Side-chain swaps in a minibinder against an IS200-like transposase domain

The starting design was a helical minibinder of 92 residues that lay with its third helix across the target, a transposase IS200-like domain-containing protein from a Verrucomicrobiota bacterium. All structures and effects described here were computed, and none was measured by experiment.

Target sequence: MYQRFNRRRPAEGVFVCRGQSTIVFVTACSRKRKPVLDNPIFHAALIDSWREASSWLVGFYLIMPDHVHLFCAPSDESHEIETWVTFWKRCLRRRLKTAEQLFQAHSFHHRLRQNESYSEKWNYVRMNPVRAGLVTDPDEWPYQGALNELDW

Starting binder sequence: MTLEELQELLKESVRGLPDAGERRFIRELAAAANGEPDDFAFLAGAALDDYLEARGVSPEEATRQYNAMMRAIEEHPEAMRQAAREAYEEVQ

Folding the sequences together gives this model.
């Protein structure tokens, strides 16, 4: 027997649905594609904003000069993903002490299908700085990480 | 933006002299179409978002067009990519 449910941080030994993922891939682009996101101040503020916006948990993420990729799963069933994205963008502006909109109005989201692999999608995404010619080894890119384990 | 709406926008741009914003949109959409397939949807969406903001489209209409484009790309990924490439060739 299997179970379906939104991803939450499990109690010790409790699991989410086997074979089904609630993981969503999100991409947010800077306004006008300005290449201004790849810096330590933005990186730290982004992480703190995601920790504050706790109705979803962020897993792997990658900050490119003009966009951010992240994988996330719900920790609270009450919030729509668009509401959560709007909220952490607002937290981020507050932490950066700016009223300026940093991101475009809309963000891309894609819920991973049963036939899609979180690790394979991350392996594709993490190569972006190499494809962009910013580094030759993806591990050399400093603006990336993993905040939570979303899949086991 | 649906495939039909994209085709109509491109026809109107070719009929008239496309302005700088239209040329930028067409160029960015074609660049997305010629890049990595997994990146097309978010890059096309980003191009559309910039274009709609520059046009001063209301937030409600911008959301409608953005969501329609995301649906069209999900349903017709190769047709949308081909339309983008053809539009760029037409304006060269």
């Amino acid at each position: 027997m299997y179970q379906r449910f939104n991803r939450r941080r499990p109690a010790e030994g409790v699991f989410v649905c086997r074979g089904q993922s609630t993981i969503v891939f999100v991409t947010a682009c800077s306004r006008k594609r300005k290449p201004v996101l790849d810096n330590p101040i933005f990186h730290a503020a982004l992480i703190d904003s995601w920790r504050e916006a706790s109705s979803w948990l962020v897993g792997f993420y990658l900050i490119m000069p003009d966009h951010v990729h992240l994988f996330c799963a719900p920790s609270d069933e009450s919030h729509e993903i668009e509401t959560w994205v709007t909220f952490w963008k607002r937290c981020l502006r507050r932490r950066l002490k700016t009223a300026e909109q940093l991101f475009q109005a809309h963000s891309f989201h894609h819920r991973l299908r049963q036939n899609e692999s979180y690790s394979e999608k991350w392996n594709y995404v993490r190569m972006n700085p190499v494809r962009a010619g910013l580094v030759t080894d993806p591990d050399e890119w400093p603006y990336q990480g993993a905040l939570n384990e979303l899949d086991w | 933006m649906t495939l039909e709406e994209l085709q109509e926008l491109l026809k109107e741009s070719v009929r008239g002299l496309p302005d700088a914003g239209e040329r930028r949109f067409i160029r960015e959409l074609a660049a997305a179409a010629n890049g990595e397939p997994d990146d097309f949807a978010f890059l096309a969406g980003a191009a559309l978002d910039d274009y709609l903001e520059a046009r001063g489209v209301s937030p409600e209409e911008a959301t409608r067009q953005y969501n329609a484009m995301m649906r069209a790309i999900e349903e017709h990924p190769e047709a949308m990519r081909q339309a983008a490439r053809e539009a760029y060739e037409e304006v060269q």

In the middle of helix 3, binder Phe42 rested on the target's strand residues Thr27, Cys29, His67, His69 and Phe108. Asp38 and Asp39, earlier in that helix, met target Tyr124, while Asp49, Asp50 and Glu53 faced the target loops carrying Arg31, Lys32, Gln104 and His106. From helix 4, Thr63 and Tyr66 reached target His106, and Glu74 paired with target Arg113. Each new design was made from, and compared with, the best so far, called the working design.

1. The takeaway for Y66Q was that predicted binding deteriorated sharply. The tyrosine on helix 4 had lain against target His106, and with glutamine there the binder could not be placed reliably. A flexible amide was probably a poor substitute for the broad face of the ring. The starting design was retained.

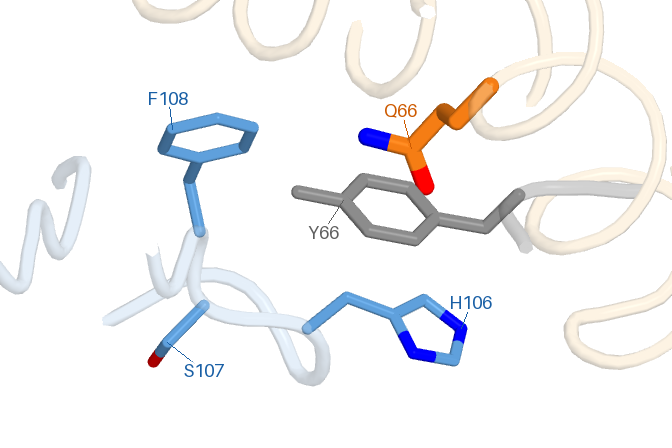
The Y66Q swap, with the old side chain in gray, the new one in orange and target His106, Ser107 and Phe108 in blue. Dashes in these pictures mark polar contacts in a single prediction; some don't hold up in repeat predictions, and the text doesn't count them.

2. In the presence of G45N+E53R+Y66P, modelled binding appeared greatly diminished, and no dependable pose emerged. Binder Gly45 had only grazed target Gln104, but Glu53 had formed a salt bridge with target Arg31, which an arginine would tend to repel. Proline removed the Tyr66 ring and may also have distorted helix 4. The three effects could not be separated.

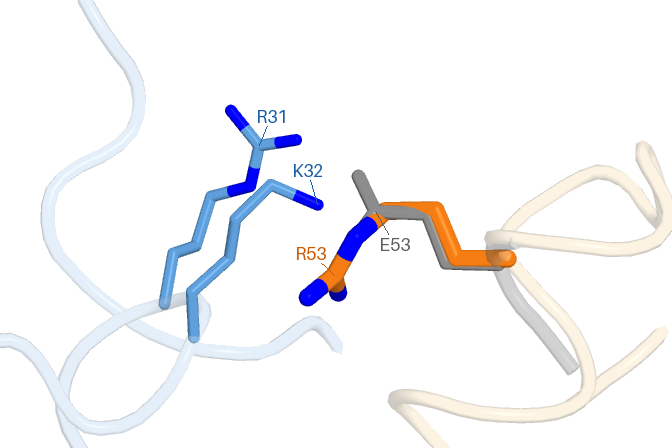
E53R near target Arg31 and Lys32, with the variant laid onto the earlier design's pose.

3. Following F42M, the binder's predicted affinity increased greatly over that of the working design. Methionine kept the packing on target Thr27, His69 and Phe108 but gave up Cys29 and His67. Elsewhere, binder Glu28 and Asp50 gained salt bridges to target Arg33, while binder Asp38 and Ala46 lost some packing. A slimmer, more flexible hydrophobic side chain may have let the helix settle more comfortably on the strands. F42M was carried forward.

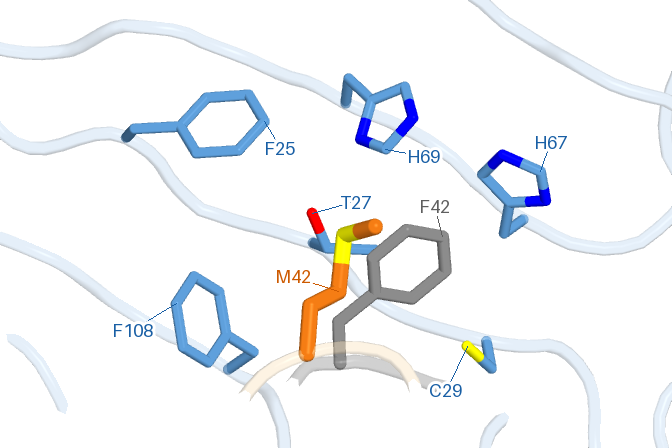
F42M among target Phe25, Thr27, Cys29, His67, His69 and Phe108.

4. Following E36P, computed binding was much reduced. Either residue at this position, in the loop before helix 3, merely brushed target Tyr124. The losses lay elsewhere: binder Asp39 and Ala41 stopped packing against target Tyr124 and Phe108, respectively, and the bridge from Glu28 to target Arg33 disappeared. Proline's restricted backbone may have altered the way the loop led into the helix.

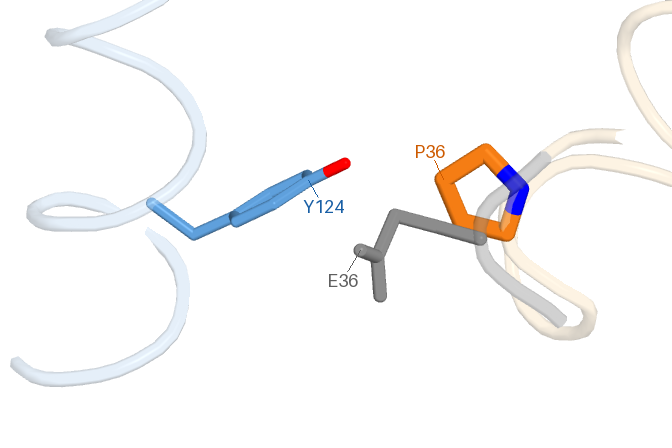
E36P beside target Tyr124.

5. Binding was evaluated for D38K+A46P+Y66K, which was predicted to hurt it badly. The binder had no well-defined position on the target. Lysine at 38 reversed a charge that had paired with target Lys121, proline entered helix 3 where the Ala46 backbone had hydrogen-bonded to target Gln104, and the ring against target His106 was gone. Any of these could have been costly.

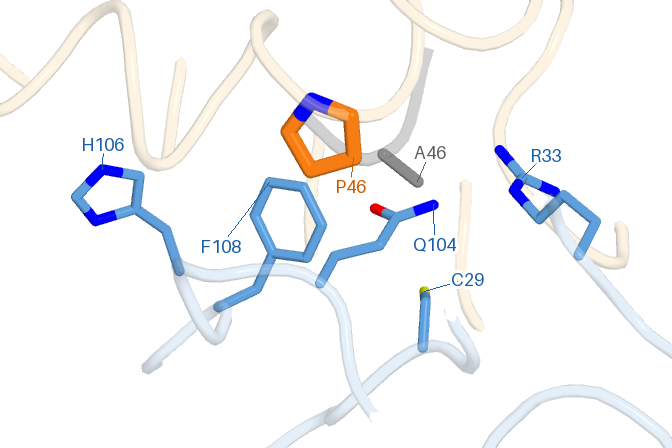
A46P with target Cys29, Arg33, Gln104, His106 and Phe108.

6. As for D38Y+A41F+A46Y, the binder ended up with far worse predicted binding. All three new rings on helix 3 found partners: Tyr38 reached target Phe25, His110, Glu116 and Lys121, Phe41 lay on target Phe108, and Tyr46 met target Cys29, Arg33 and Gln104. However, the binder shifted, the salt bridge at 38 was lost, and its Asp39, Met42 and Asp50 each surrendered packing. The added bulk seems to have made new contacts at the expense of the existing fit.

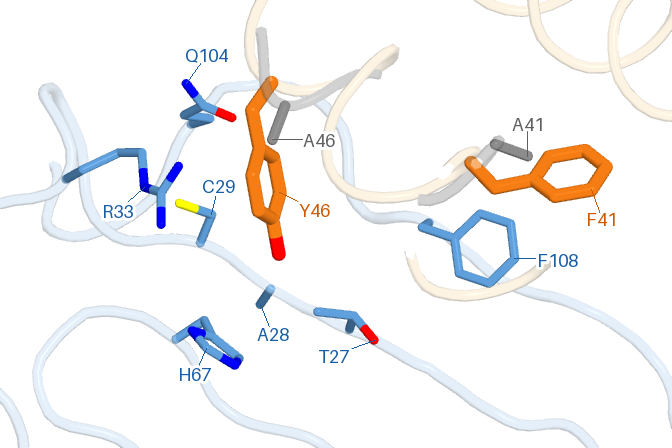
A46Y and A41F with target Thr27, Ala28, Cys29, Arg33, His67, Gln104 and Phe108.

7. For D50V, the upshot was that predicted binding deteriorated. The aspartate on helix 3 had nestled against target Lys32 and Arg33, forming a salt bridge to the latter and a hydrogen bond to Gln104. Valine could make neither bond and scarcely reached Gln104. New packing by binder Phe25 and Asp38 apparently did not compensate, which suggests that this basic loop was better served by a carboxylate.

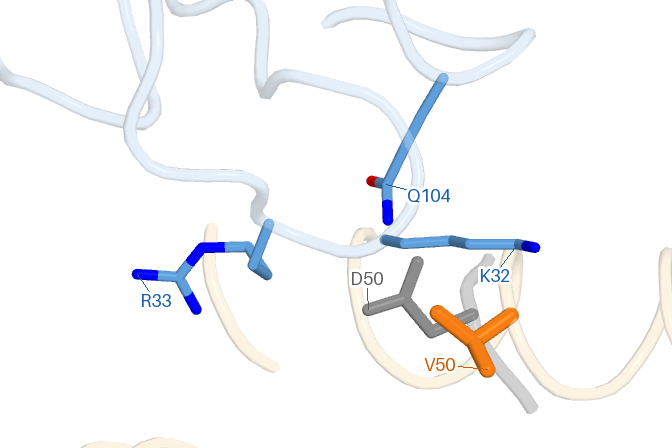
D50V facing target Lys32, Arg33 and Gln104.

8. With E53G present, modelled binding appeared severely diminished, and the pose became uncertain. Glycine removed the side chain that had both leaned on target Arg31 and paired with its charge. It also tends to destabilize helices, so a loosened helix 3 may have added to the loss.

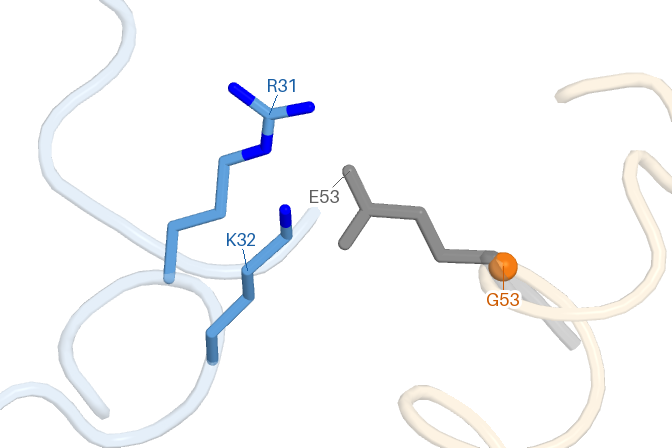
E53G near target Arg31 and Lys32, with the variant superimposed on the earlier design's pose.

9. After D39W+D50V, expected affinity decreased steeply relative to the working design, with no trustworthy placement of the binder. Its Asp39 had hydrogen-bonded to target Tyr124 and packed against it. D50V alone had been less damaging, so tryptophan probably added a penalty of its own by putting a large ring in place of a small hydrogen-bond acceptor.

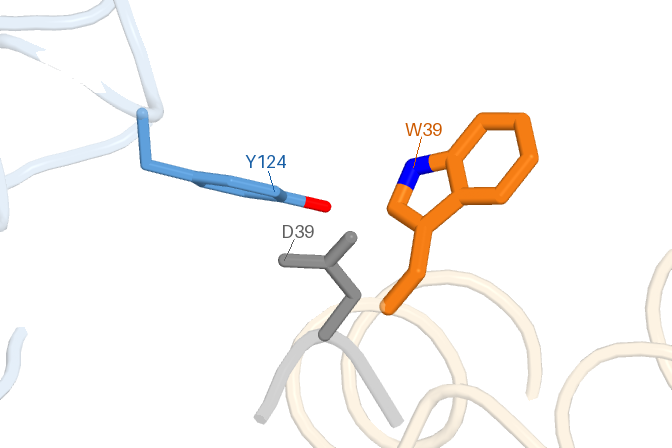
D39W beside target Tyr124, with the variant laid onto the earlier design's pose.

10. Following D38H+A41V+E53D, predicted binding was strongly reduced. Val41 still touched target Phe108, and the shorter Asp53 kept the salt bridge to target Arg31, though not the packing. His38 gave up the bridge to target Lys121 and lay against target Tyr124, with which binder Asp39 lost both its contacts. Weakening at both ends of helix 3 was a plausible cause, but no one swap could be singled out.

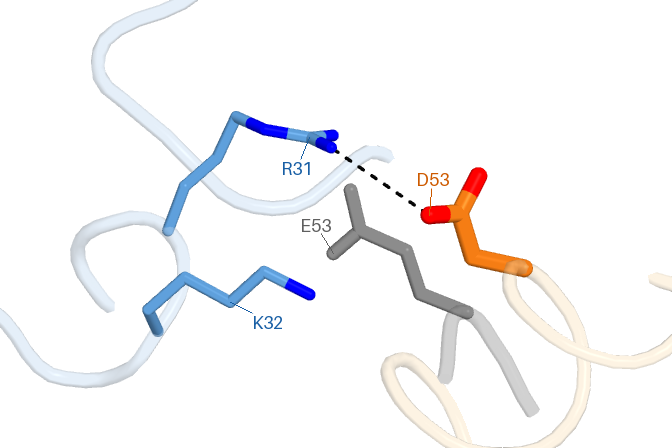
E53D with target Arg31 and Lys32.

11. When E28R+A41L+Y66F was evaluated, it hurt computed binding severely and left no convincing pose. Arginine on helix 2 replaced the acid that had paired with target Arg33, and leucine needed more room than alanine against target Phe108. Phenylalanine at 66 removed only a hydroxyl, but in this company there was no telling whether that mattered.

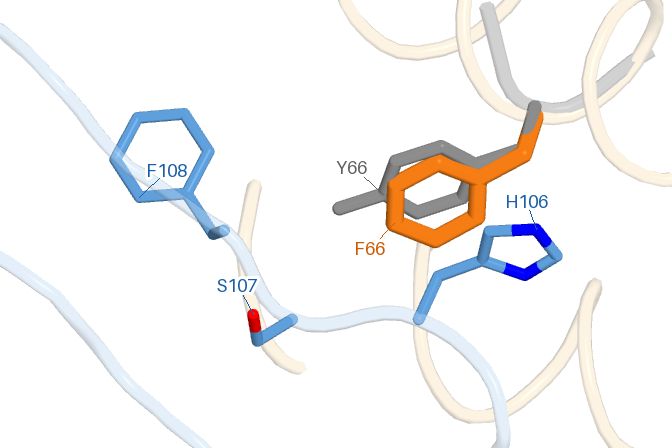
Y66F alongside target His106, Ser107 and Phe108.

12. As for A46V+Y66L, the binder was predicted to bind far worse, and its position could not be settled. A β-branched valine suits a helix less well than alanine and may have disturbed the backbone hydrogen bond to target Gln104. Leucine kept position 66 hydrophobic but offered target His106 no flat ring. Either swap, or both, could have been responsible.

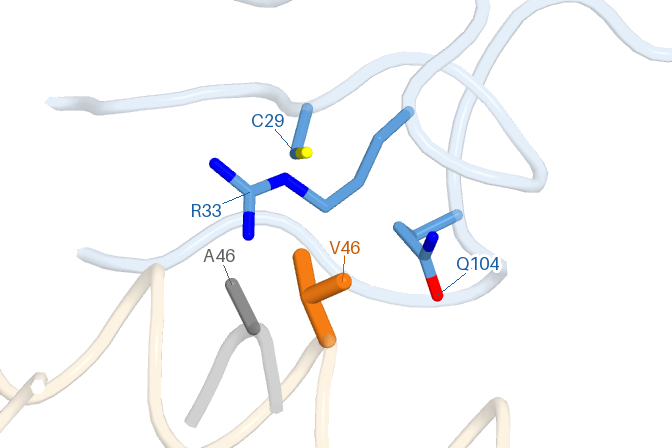
A46V with target Cys29, Arg33 and Gln104.

13. The takeaway for F25R+A47V was that predicted binding improved. Binder Phe25, on helix 2, had made no lasting contact, whereas arginine lay against target Arg33 despite their like charges. Ala47 had skimmed that same target residue, and valine had no consistent partner. Binder Asp38 gained packing on target Phe108 and a hydrogen bond to His110, but it also approached the acidic Glu116, and some packing was lost elsewhere. These mixed contacts did not readily explain the gain. Both swaps joined F42M in the working design.

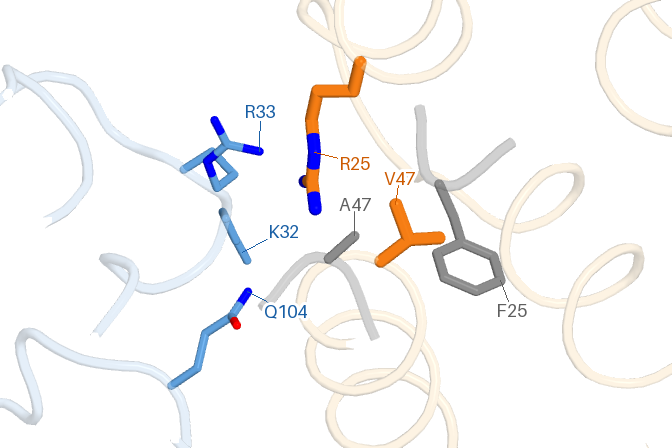
F25R and A47V with target Lys32, Arg33 and Gln104, the old binder laid onto the new pose.

14. In the presence of A46S+D49E+T63S, modelled binding appeared essentially unaffected. Ser46 added hydrogen bonds to target Arg33 and Gln104 but left Cys29. The longer Glu49 kept its hold on target His106 and also reached Ala105, while Ser63 preserved threonine's hydrogen bond to His106. The extra polar bonds may only have repaid the cost of taking those groups out of water. The swaps were not kept.

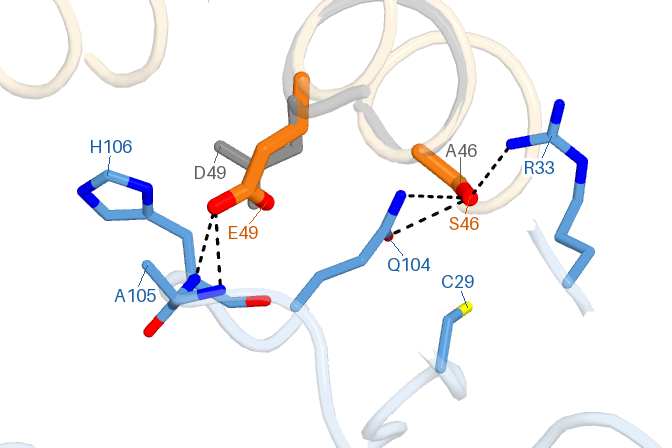
D49E and A46S with target Cys29, Arg33, Gln104, Ala105 and His106.

15. Following D39Y+D50K+Y66V, predicted affinity fell far below that of the working design, and no reliable complex emerged. Three contact points changed together: the acid bonded to target Tyr124, the acid bonded to target Gln104 and the Lys32 backbone, and the ring on target His106. Lysine at 50 would also have brought positive charge to an already basic loop.

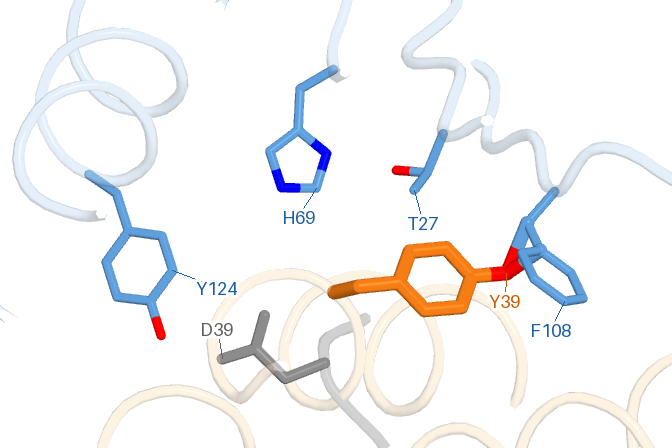
D39Y with target Thr27, His69, Phe108 and Tyr124.

16. Following E36D+G45L+A46S, computed binding was enhanced. Asp36 packed against target Tyr124 as the glutamate had, and Ser46 retained alanine's contacts with target Cys29 and Gln104. The clearest difference was at 45, where leucine reached target Phe108 from a site that had hardly touched the target. Binder Met42 exchanged target Phe108 for His67, and binder Asp49 and Tyr66 gained contacts with target Ala105 and Ser107, respectively. Leucine may have filled a gap and steadied helix 3, although it was never tried alone. All three swaps were carried forward.

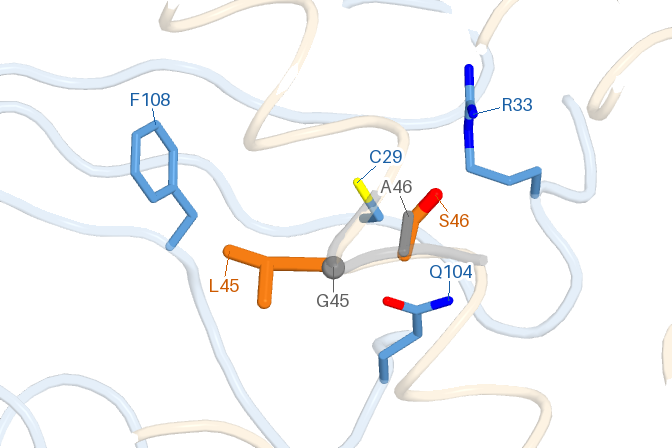
A46S and G45L with target Cys29, Arg33, Gln104 and Phe108.

17. Binding was evaluated for Y66S, which was predicted to weaken it greatly. In the working design, the tyrosine lay against target His106 and Ser107 and hydrogen-bonded to the backbone of Phe108. Serine held none of these contacts. The binder moved, its Glu28 parting from target Arg33 and its Asp38 from target His110, so the tyrosine appeared to help orient the whole interface. The swap was dropped.

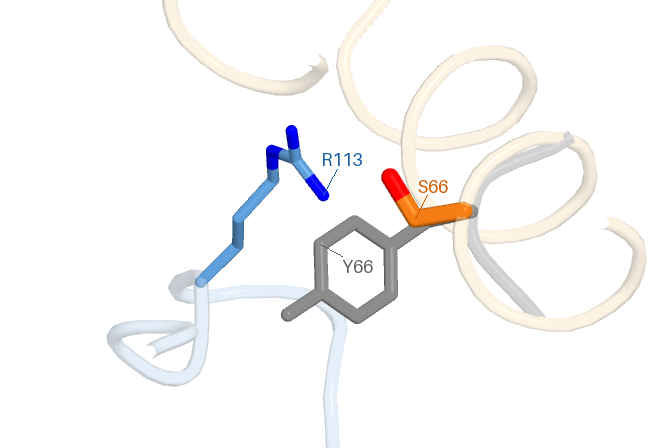
Y66S with target Arg113, the old binder superimposed on the new pose.

The best design overall was design 16, which carried F25R+E36D+F42M+G45L+A46S+A47V. It was predicted to bind far better than the starting design, and its interface was modelled with confidence.

Final binder sequence: MTLEELQELLKESVRGLPDAGERRRIRELAAAANGDPDDFAMLALSVLDDYLEARGVSPEEATRQYNAMMRAIEEHPEAMRQAAREAYEEVQ

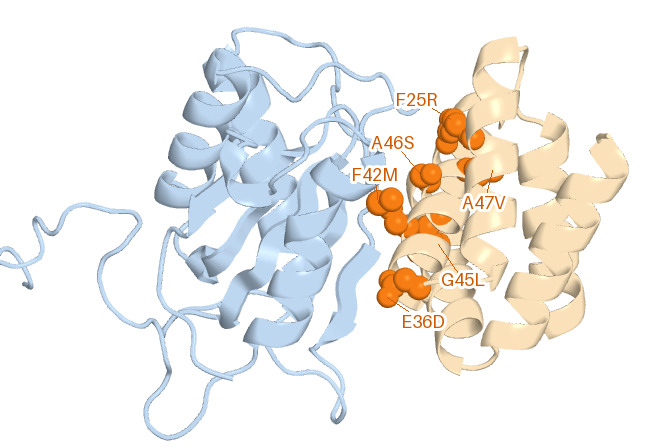
The whole final complex, with the target in pale blue, the binder in pale orange and the side chains that differ from the start as orange spheres.

For this target, the predictions favored a helix with a moderately sized hydrophobic center and acidic flanks. Over the target's strands, methionine at binder position 42 was much preferred to phenylalanine, the only gain traced to a single swap. Beside it, Ala41 and Leu45 covered target Phe108, and a small alanine or serine at 46 fitted near target Cys29 and Gln104. On helix 4, the predictions favored Tyr66 against target His106 and its neighbors. Every design that replaced it fared far worse, though only glutamine and serine were tried alone.

Around that center, the favored designs kept Asp38 near target His110 and Lys121, Asp39 on target Tyr124, and Glu28, Asp50 and Glu53 along the target's basic loop from Arg31 to Arg33. Either acid at 49 and either small hydroxyl side chain at 63 appeared to serve target His106, on the evidence of one combined design. Binder Arg25 and Val47 helped as a pair, for unclear reasons. The predictions argued against removing the acids at 50 and 53 and against proline at 36. With less certainty, because those swaps came in groups, they also argued against reversing the interface's negative charges, putting proline in the contacting helices, and crowding positions 38, 39, 41 and 46 with large rings.